# Nanobody substitutions against a TscA-family antitoxin

The target was a type II toxin-antitoxin system antitoxin of the TscA family, from Mammaliicoccus.

Target sequence: MNGEERVILTEVVEILEAVVEDKRETYTLVTEFNGDKTFLKVDREKQLESSIEWAINHIEGNIDLGIKK

Starting nanobody (VHH), numbered sequentially along the chain: QVQLQESGGGLVQAGGSLRLSCAASGSVSEILRSDWDRQAPGKQRELVATIYSGGSTNYADSVKGRFTISRDNAKNTVYLQMNSLKPEDTAVYYCNALIKRAEGFSLDYWGQGTQVTVSS

The two are predicted to dock like this:
């Protein structure tokens, strides 16, 4: 594992740990379209789904796993 | 990790002023939005003021003209200047910050709150 891949995976782990530890009923997500930000109040289920989806996309976008091709 | 810490609360006479501070520490990159909320005993939490990264602000009607939210980016600190305080402003005040943690992902953080008590 090279240094760039280590940085990516470390970032994912740190963020997912923070998400797991922060147990609330509502969270704020942000989305952006054409420079316009939208802020949404979401429940924990949606927060967890968004963080998992982000983690998968972040890993796959920066690390060649050899799984999809 | 990121931590938020409120300070500046206390007991003040009606008509007086207080300035609250919310300091963010740790790995803080970009604060996209900061809020001050308050919760009085037996009431639901209420949004008081918002400041966005671009500098625009919004206020609850009950505090417009009396409260001012501002930010010092060099100190990663958000302020709430509270003037012309009323007994109805008595509450625990909480800060919230939405902070960019990675490309495409942000997390919101909350402080533990600071008590403001306004006596008549």
């Amino acid at each position: 594992m090279n240094g760039e891949e280590r940085v990516i995976l470390t970032e994912v782990v740190e963020i997912l740990e923070a998400v797991v530890e922060d147990k609330r009923e509502t969270y704020t997500l942000v989305t952006e379209f054409n420079g316009d930000k939208t802020f949404l109040k979401v429940d924990r289920e949606k927060q967890l789904e968004s963080s998992i989806e982000w983690a998968i996309n972040h890993i796959e976008g920066n690390i060649d796993l050899g799984i999809k091709k | 990790q990121v931590q938020l810490q409120e300070s500046g609360g206390g007991l003040v006479q009606a008509g007086g002023s207080l300035r609250l501070s919310c300091a963010a520490s740790g790995s803080v990159s970009e604060i996209l939005r900061s809020d001050w909320d308050r919760q009085a005993p037996g009431k639901q939490r209420e949004l008081v003021a918002t400041i966005y990264s671009g500098g625009s602000t919004n206020y609850a009607d009950s505090v417009k003209g009396r409260f001012t939210i501002s930010r010092d980016n060099a100190k990663n600190t958000v302020y709430l200047q509270m003037n012309s305080l009323k007994p109805e402003d008595t509450a625990v005040y909480y800060c919230n910050a939405l902070i960019k943690r990675a490309e495409g992902f942000s997390l919101d953080y909350w402080g533990q709150g600071t008590q403001v008590t306004v006596s008549s």

All structures and binding effects described here were computed, and none is an experimental finding.

## L98F

Predicted affinity after L98F stood below that of the starting design. Binder L98, in CDR3, had rested against V30 and F39 on the target's strands. With phenylalanine there, the nanobody could not be placed reliably, perhaps because a rigid ring was too bulky for the space. The starting sequence remained the working design.

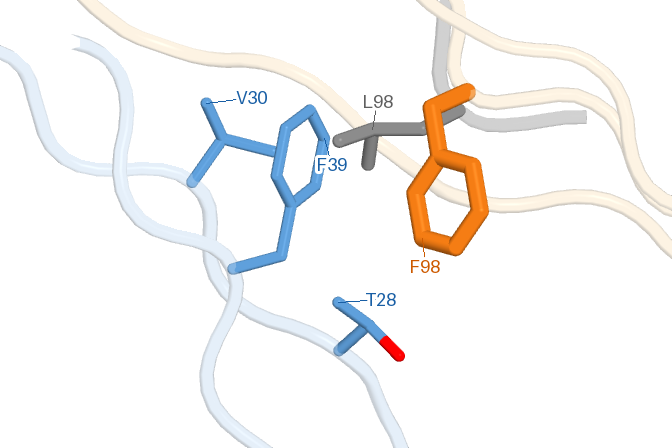
L98F near target T28, V30 and F39, with the old side chain in gray, the new one in orange and target residues in blue. These views use one predicted model apiece and draw its polar contacts as dashes; some don't hold up in repeat predictions, and the text doesn't count them.

## L32I + F105L + D108W

Following L32I + F105L + D108W, the modelled complex showed severely impaired binding. In CDR1, L32 had only grazed target V30. In CDR3, F105 had nestled among the target's helical residues I15, V19, S51 and W54, while D108 had made a salt bridge to target R24 and hydrogen bonds to R24 and T28. Shrinking the ring and removing the charge were both plausible causes, but the mutant had no dependable pose and was dropped.

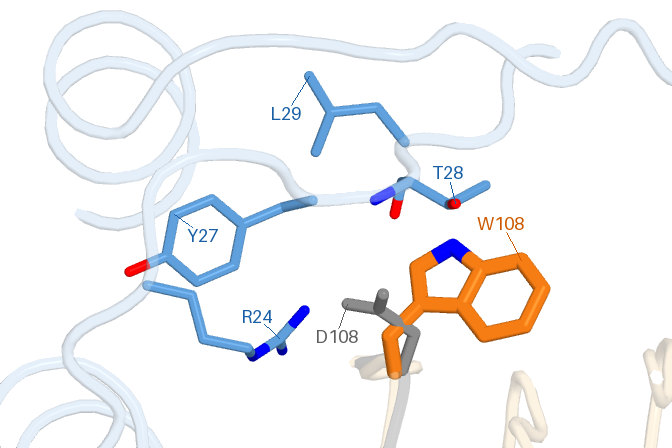
D108W laid onto the earlier design's pose, beside target R24, Y27, T28 and L29.

## S106M

After S106M, the computed affinity for the target was much lower. This CDR3 serine had only brushed target V30. Methionine offered more nonpolar surface, yet no credible binding arrangement emerged, and the contacts did not explain the loss. Serine stayed.

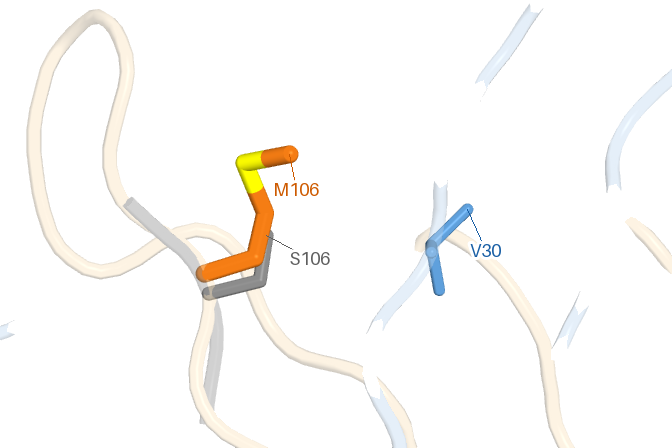
S106M beside target V30.

## L98V + E103K + S106W

Predicted affinity after L98V + E103K + S106W stood far above that of the working design. W106 lay against target V30 and K37, V98 met target T28 in place of V30 and F39, and binder L32 gained contact with target V30, K37 and F39. K103 kept the backbone hydrogen bond that E103 had made to target W54.

The broad indole and smaller valine may have seated the nanobody better on the strands, though this mutant could not apportion the credit. All three substitutions entered the working design.

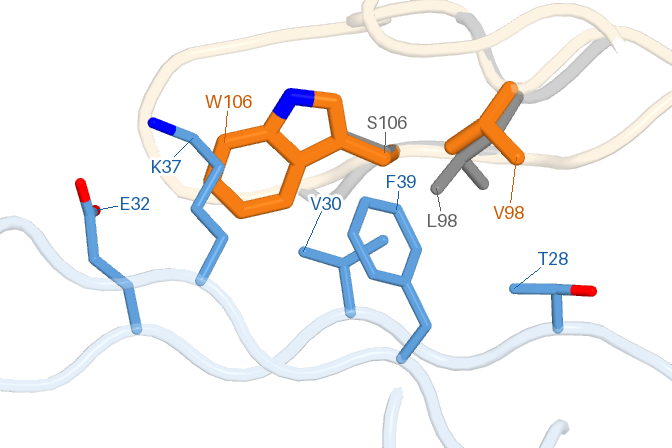
L98V and S106W with target T28, V30, E32, K37 and F39.

## S29G

Following S29G, the modelled complex showed essentially unchanged binding. Neither serine nor glycine at this CDR1 position made lasting contact with the target, consistent with a side chain that mattered little to the interface. The substitution was not kept.

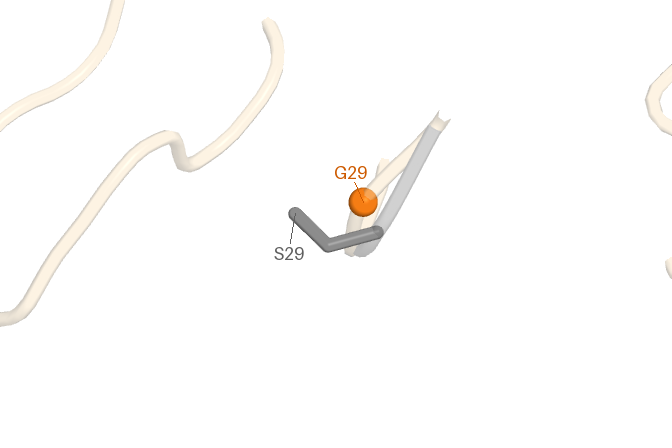
S29G, with no target residue close enough to be drawn.

## R33W + A102V + F105I

After R33W + A102V + F105I, the expected affinity was much lower. R33 in CDR1 had leaned on target F39, and A102 and F105 in CDR3 had faced the helices around target W54. Isoleucine preserved hydrophobicity at 105 but lacked the flat ring, and the other two substitutions added bulk. Any of these could have spoiled the fit, and the mutant, whose pose was uncertain, was set aside.

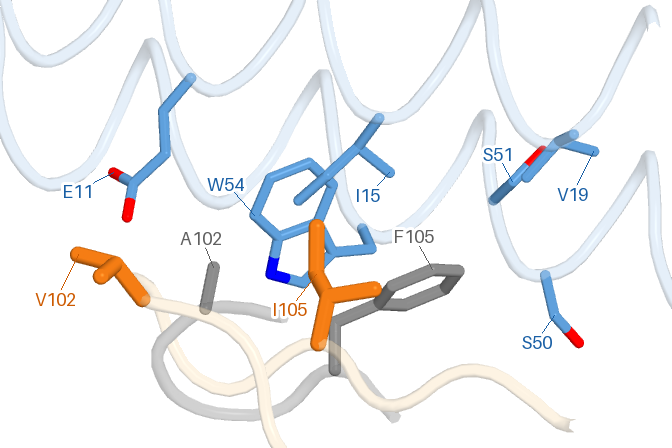
F105I and A102V laid onto the earlier design's pose, among target E11, I15, V19, S50, S51 and W54.

## R33K + L107Q + D108S

Computed affinity after R33K + L107Q + D108S fell well below that of the working design. Lysine preserved the charge at 33, beside target F39, but glutamine put a polar group where CDR3 leucine had touched target V19. Serine could not reproduce the salt bridge from D108 to target R24. That loss was a likely contributor, although no reliable pose was available to check it. None of the three was retained.

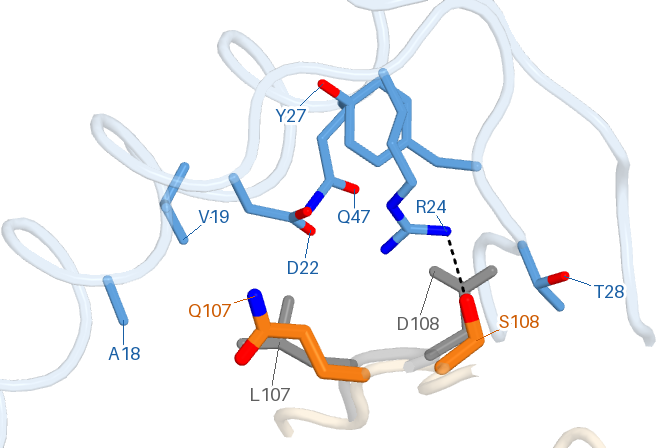
D108S and L107Q with target A18, V19, D22, R24, Y27, T28 and Q47.

## Y52M + K103R + F105G

Following Y52M + K103R + F105G, the complex was predicted to bind far more weakly. Y52 in CDR2 had contacted target F39, and K103 had bonded to target W54 through its backbone, which arginine could in principle also do. Glycine removed the whole side chain from the helical patch and probably loosened CDR3. The mutant had no convincing placement to confirm this and was discarded.

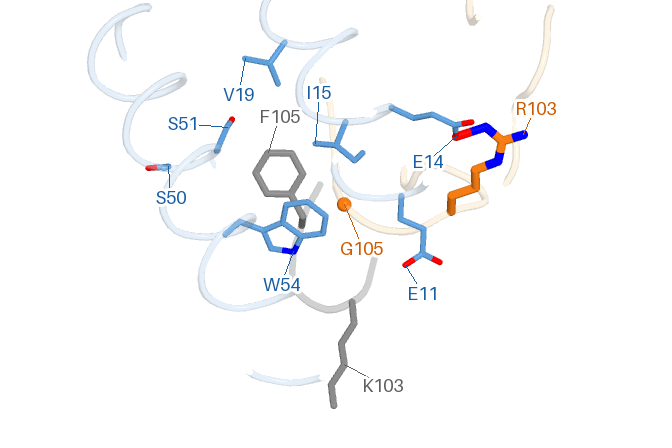
F105G and K103R with target E11, E14, I15, V19, S50, S51 and W54.

## D108M

After D108M, the modelled affinity was much lower. Methionine still touched target T28, but the salt bridge to R24, the hydrogen bonds to R24 and T28, and the contact with Y27 all disappeared. Further along CDR3, K103 lost its hydrogen bond to target W54, and F105 lost touch with target V19.

This single substitution suggested that the aspartate both gripped the target and held the rest of the loop in position. D108 stayed.

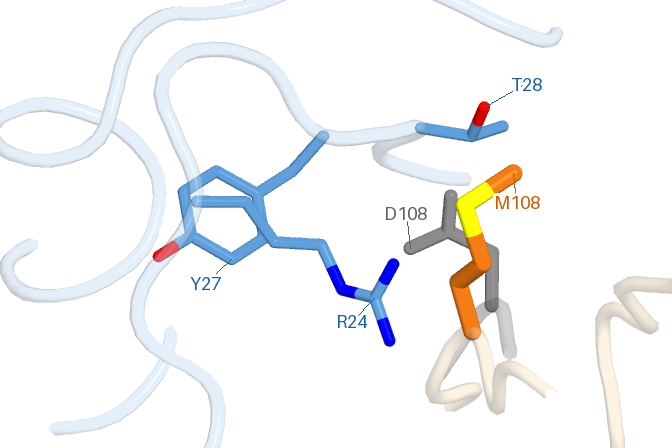
D108M beside target R24, Y27 and T28.

## G54D

Predicted affinity after G54D stood above that of the working design. Neither glycine nor aspartate at this CDR2 position contacted the target consistently, so direct contacts did not explain the gain. An effect on loop shape or longer-range electrostatics was possible. Binder D54 was carried forward.

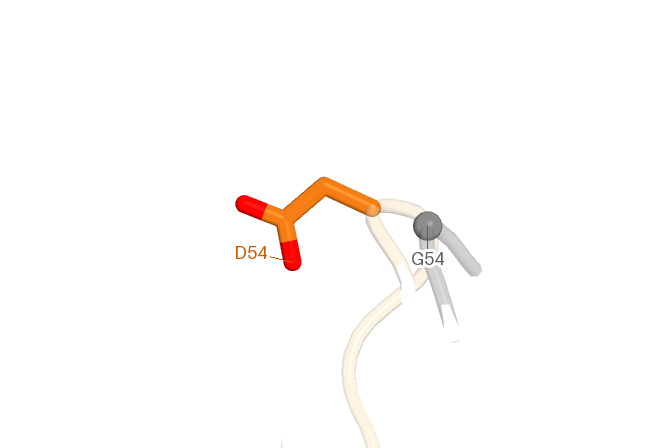
G54D, with no target residue near enough to be shown.

## L107I

Following L107I, the computed complex showed about the same binding. Leucine had sat against target V19, whereas its isomer only skimmed A18, V19 and D22. Close contact with V19 from this position therefore seemed to count for little. The working design kept leucine.

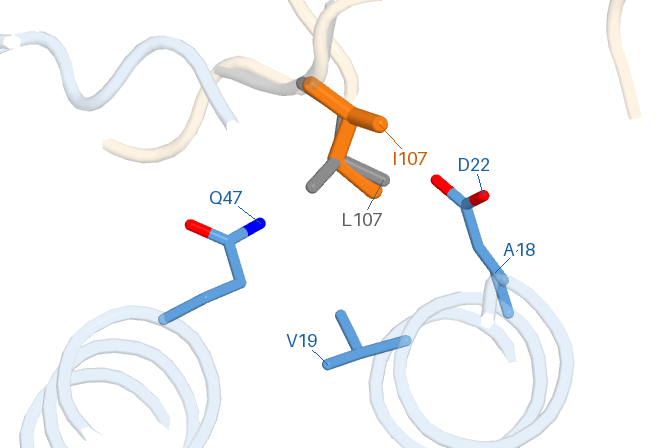
L107I near target A18, V19, D22 and Q47.

## L32D

After L32D, the predicted affinity for the target was higher. Aspartate kept the leucine's contacts with target K37 and F39 but gave up V30, and binder L107 eased away from target V19. A negative charge beside K37 may have outweighed the lost nonpolar contact, although no salt bridge appeared between them. D32 joined the working design.

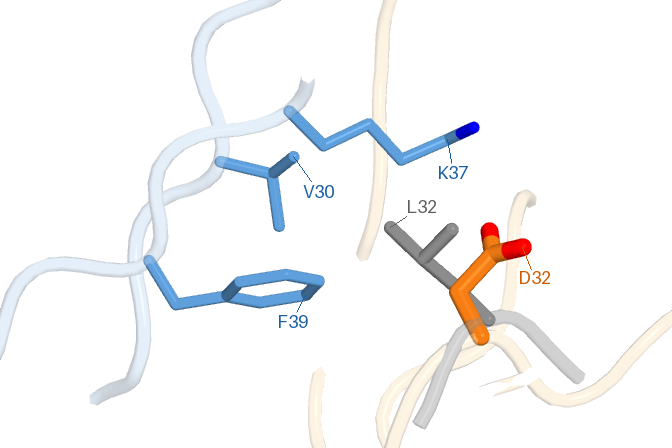
L32D with target V30, K37 and F39.

## R33N + Y52T + G104D

Modelled affinity after R33N + Y52T + G104D stood below that of the working design. N33 still reached target F39, but T52 no longer did. In CDR3, a glycine that had grazed target W54 became an aspartate close to the like charge of target E32. Contact with target V19 also passed from binder F105 to L107. The missing ring and the repulsion were both plausible costs, and the mutant was not adopted.

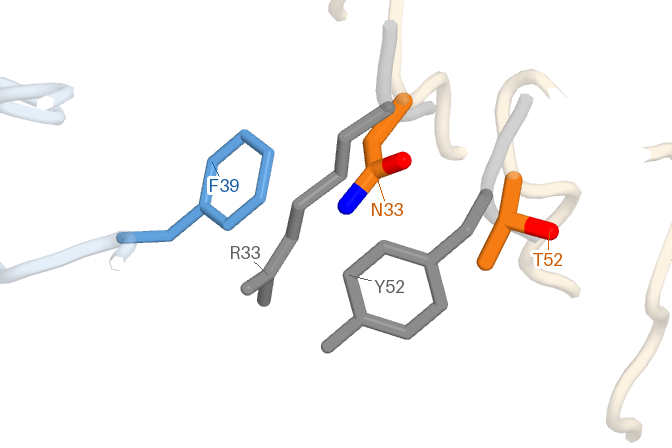
R33N and Y52T beside target F39.

## W106S

Following W106S, the complex showed impaired binding in the prediction. Tryptophan had spanned target V30, E32 and K37, whereas serine reached only V30. Binder F105 also lost target V19, and a new salt bridge from binder E30 to target K37 did not make up the difference.

This reversal isolated a benefit from W106, which was retained. Since methionine had fared badly in the starting design, the indole's flat shape probably mattered more than size alone.

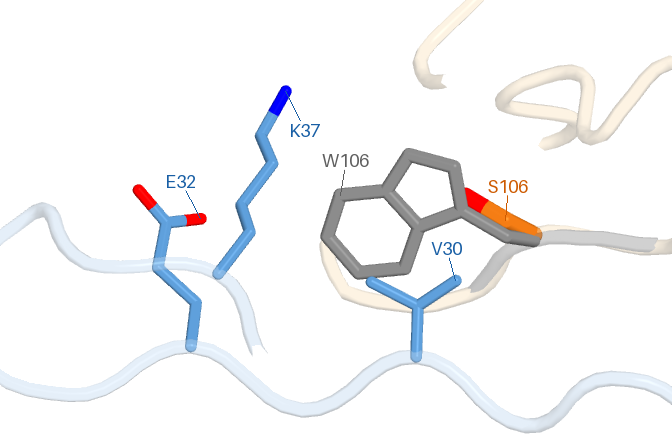
W106S with target V30, E32 and K37.

## Y52F + A102E + F105N

After Y52F + A102E + F105N, the expected affinity was lower. F52 preserved the contact with target F39. E102 touched more of the helices than alanine had, but brought its carboxylate close to target E11. N105 held on to target I15 and W54 while losing V19 and S51, though binder L107 regained V19. Charge repulsion and a polar residue in a largely hydrophobic patch could each have contributed. The working design was unchanged.

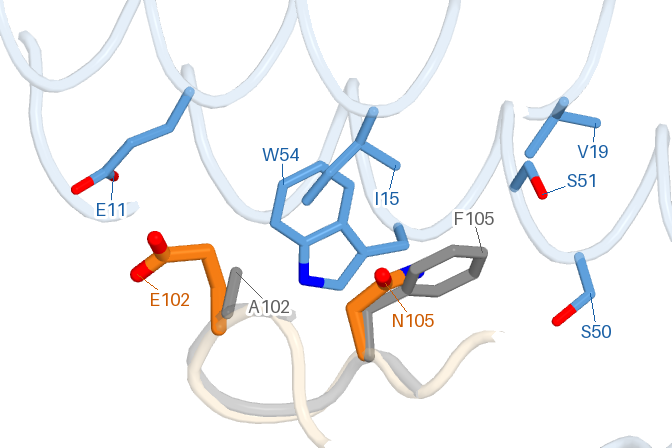
F105N and A102E among target E11, I15, V19, S50, S51 and W54.

## V98S

Computed affinity after V98S stood far below that of the working design. Valine had been in contact with target T28 and F39, while serine made only glancing contact with T28 and V30. Binder R33 now touched and hydrogen-bonded to T28, but also lay near the positive charge of target K41.

Together with L98F, this suggested that position 98 needed a nonpolar side chain of moderate size. Valine stayed.

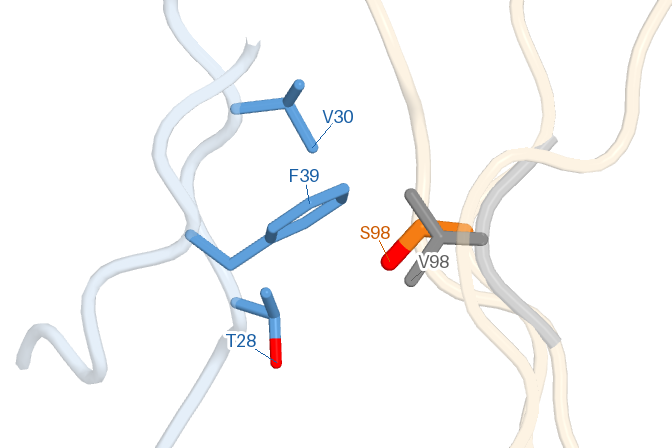
V98S with target T28, V30 and F39.

## D32R + W106T + L107I

Following D32R + W106T + L107I, the modelled complex showed greatly impaired binding. R32 still touched target K37 and F39, but now set a positive charge beside the lysine. T106 reached only target V30, and I107, like the leucine before it, made only light contacts. L107I alone had been neutral earlier, so the charge reversal and the missing indole were the likelier causes. The mutant was dropped.

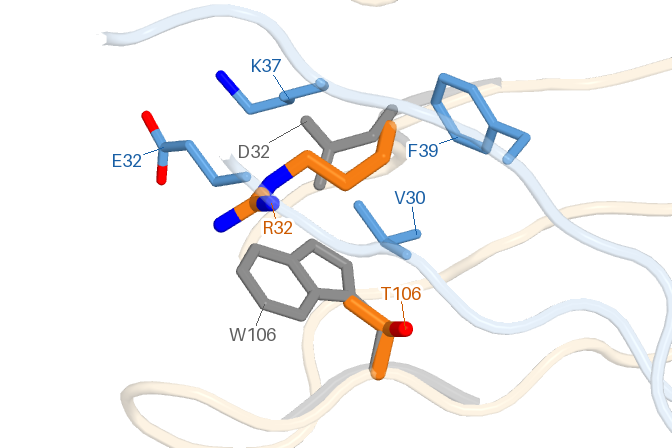
D32R and W106T with target V30, E32, K37 and F39.

## D108W

After D108W alone, the predicted affinity was much lower. Tryptophan kept the backbone hydrogen bond to target R24 and still lay against T28, but lost the salt bridge, the hydrogen bonds to T28 and the contact with Y27. As with methionine, nonpolar bulk apparently could not replace the carboxylate's interactions, and aspartate was kept.

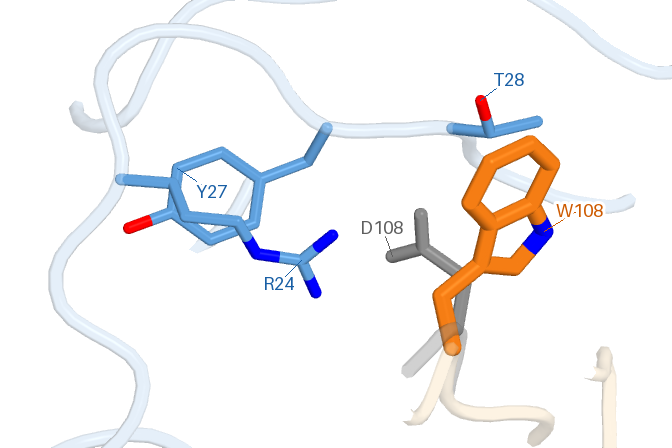
D108W beside target R24, Y27 and T28.

## A102M + G104E + D108N

Expected affinity after A102M + G104E + D108N stood far below that of the working design. M102 added contacts with target E11 and I15, and E104 only brushed target W54. N108 kept the contacts with target Y27 and T28 and the hydrogen bond to the T28 backbone, but lost its hold on R24.

Elsewhere, binder V98 left target F39, L107 replaced R101 against target I15, and target K41 paired with binder D35 while lying near the like-charged binder R33. The outcome fitted a need for negative charge at 108, without isolating it. The mutant was not kept.

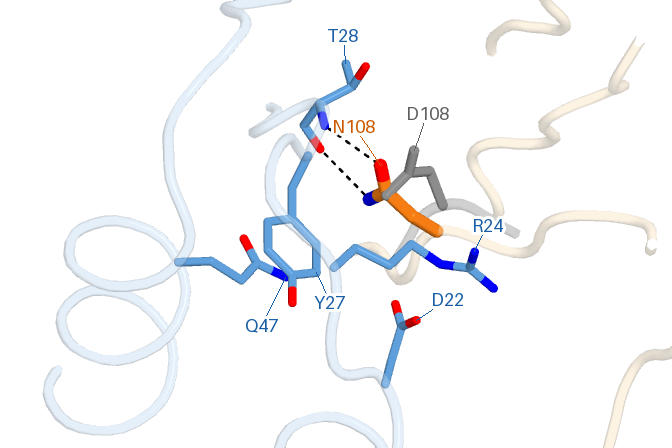
D108N with target D22, R24, Y27, T28 and Q47.

## The final design and what the target wants

The best design overall carried L32D + G54D + L98V + E103K + S106W. Its interface was modelled with confidence, and its predicted binding was far better than that of the start.

Final sequence: QVQLQESGGGLVQAGGSLRLSCAASGSVSEIDRSDWDRQAPGKQRELVATIYSDGSTNYADSVKGRFTISRDNAKNTVYLQMNSLKPEDTAVYYCNAVIKRAKGFWLDYWGQGTQVTVSS

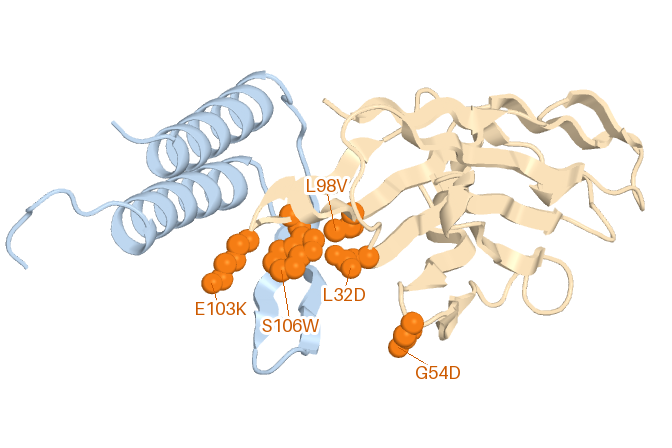
The whole final complex, with the target in pale blue, the binder in pale orange and the side chains that differ from the start as orange spheres.

The predictions favored an interface carried mainly by CDR3. The clearest preference was for aspartate at binder position 108, paired with R24 in a target loop and hydrogen-bonded to target T28. Every mutant that replaced it fared far worse. On the target's helices, the predictions favored phenylalanine at 105 against I15, V19, S51 and W54, although it was only ever replaced alongside other substitutions.

On the target's strands, they favored a compact hydrophobic residue at 98, against T28 and F39, and tryptophan at 106, across V30, E32 and K37. Aspartate was preferred at 32, near target K37, and also at 54, for reasons the contacts left unclear. Binder R33 and Y52 flanked target F39 and framework W110 rested on target R24, but none was tested alone. Glycine at 29 and isoleucine at 107 were tolerated.

The predictions argued against neutralizing position 108, placing phenylalanine or serine at 98, or using a small or flexible side chain at 106. With less certainty, since the evidence came from combined substitutions, they also disfavored acidic residues near target E11 and E32 and a positive charge at binder position 32, beside target K37.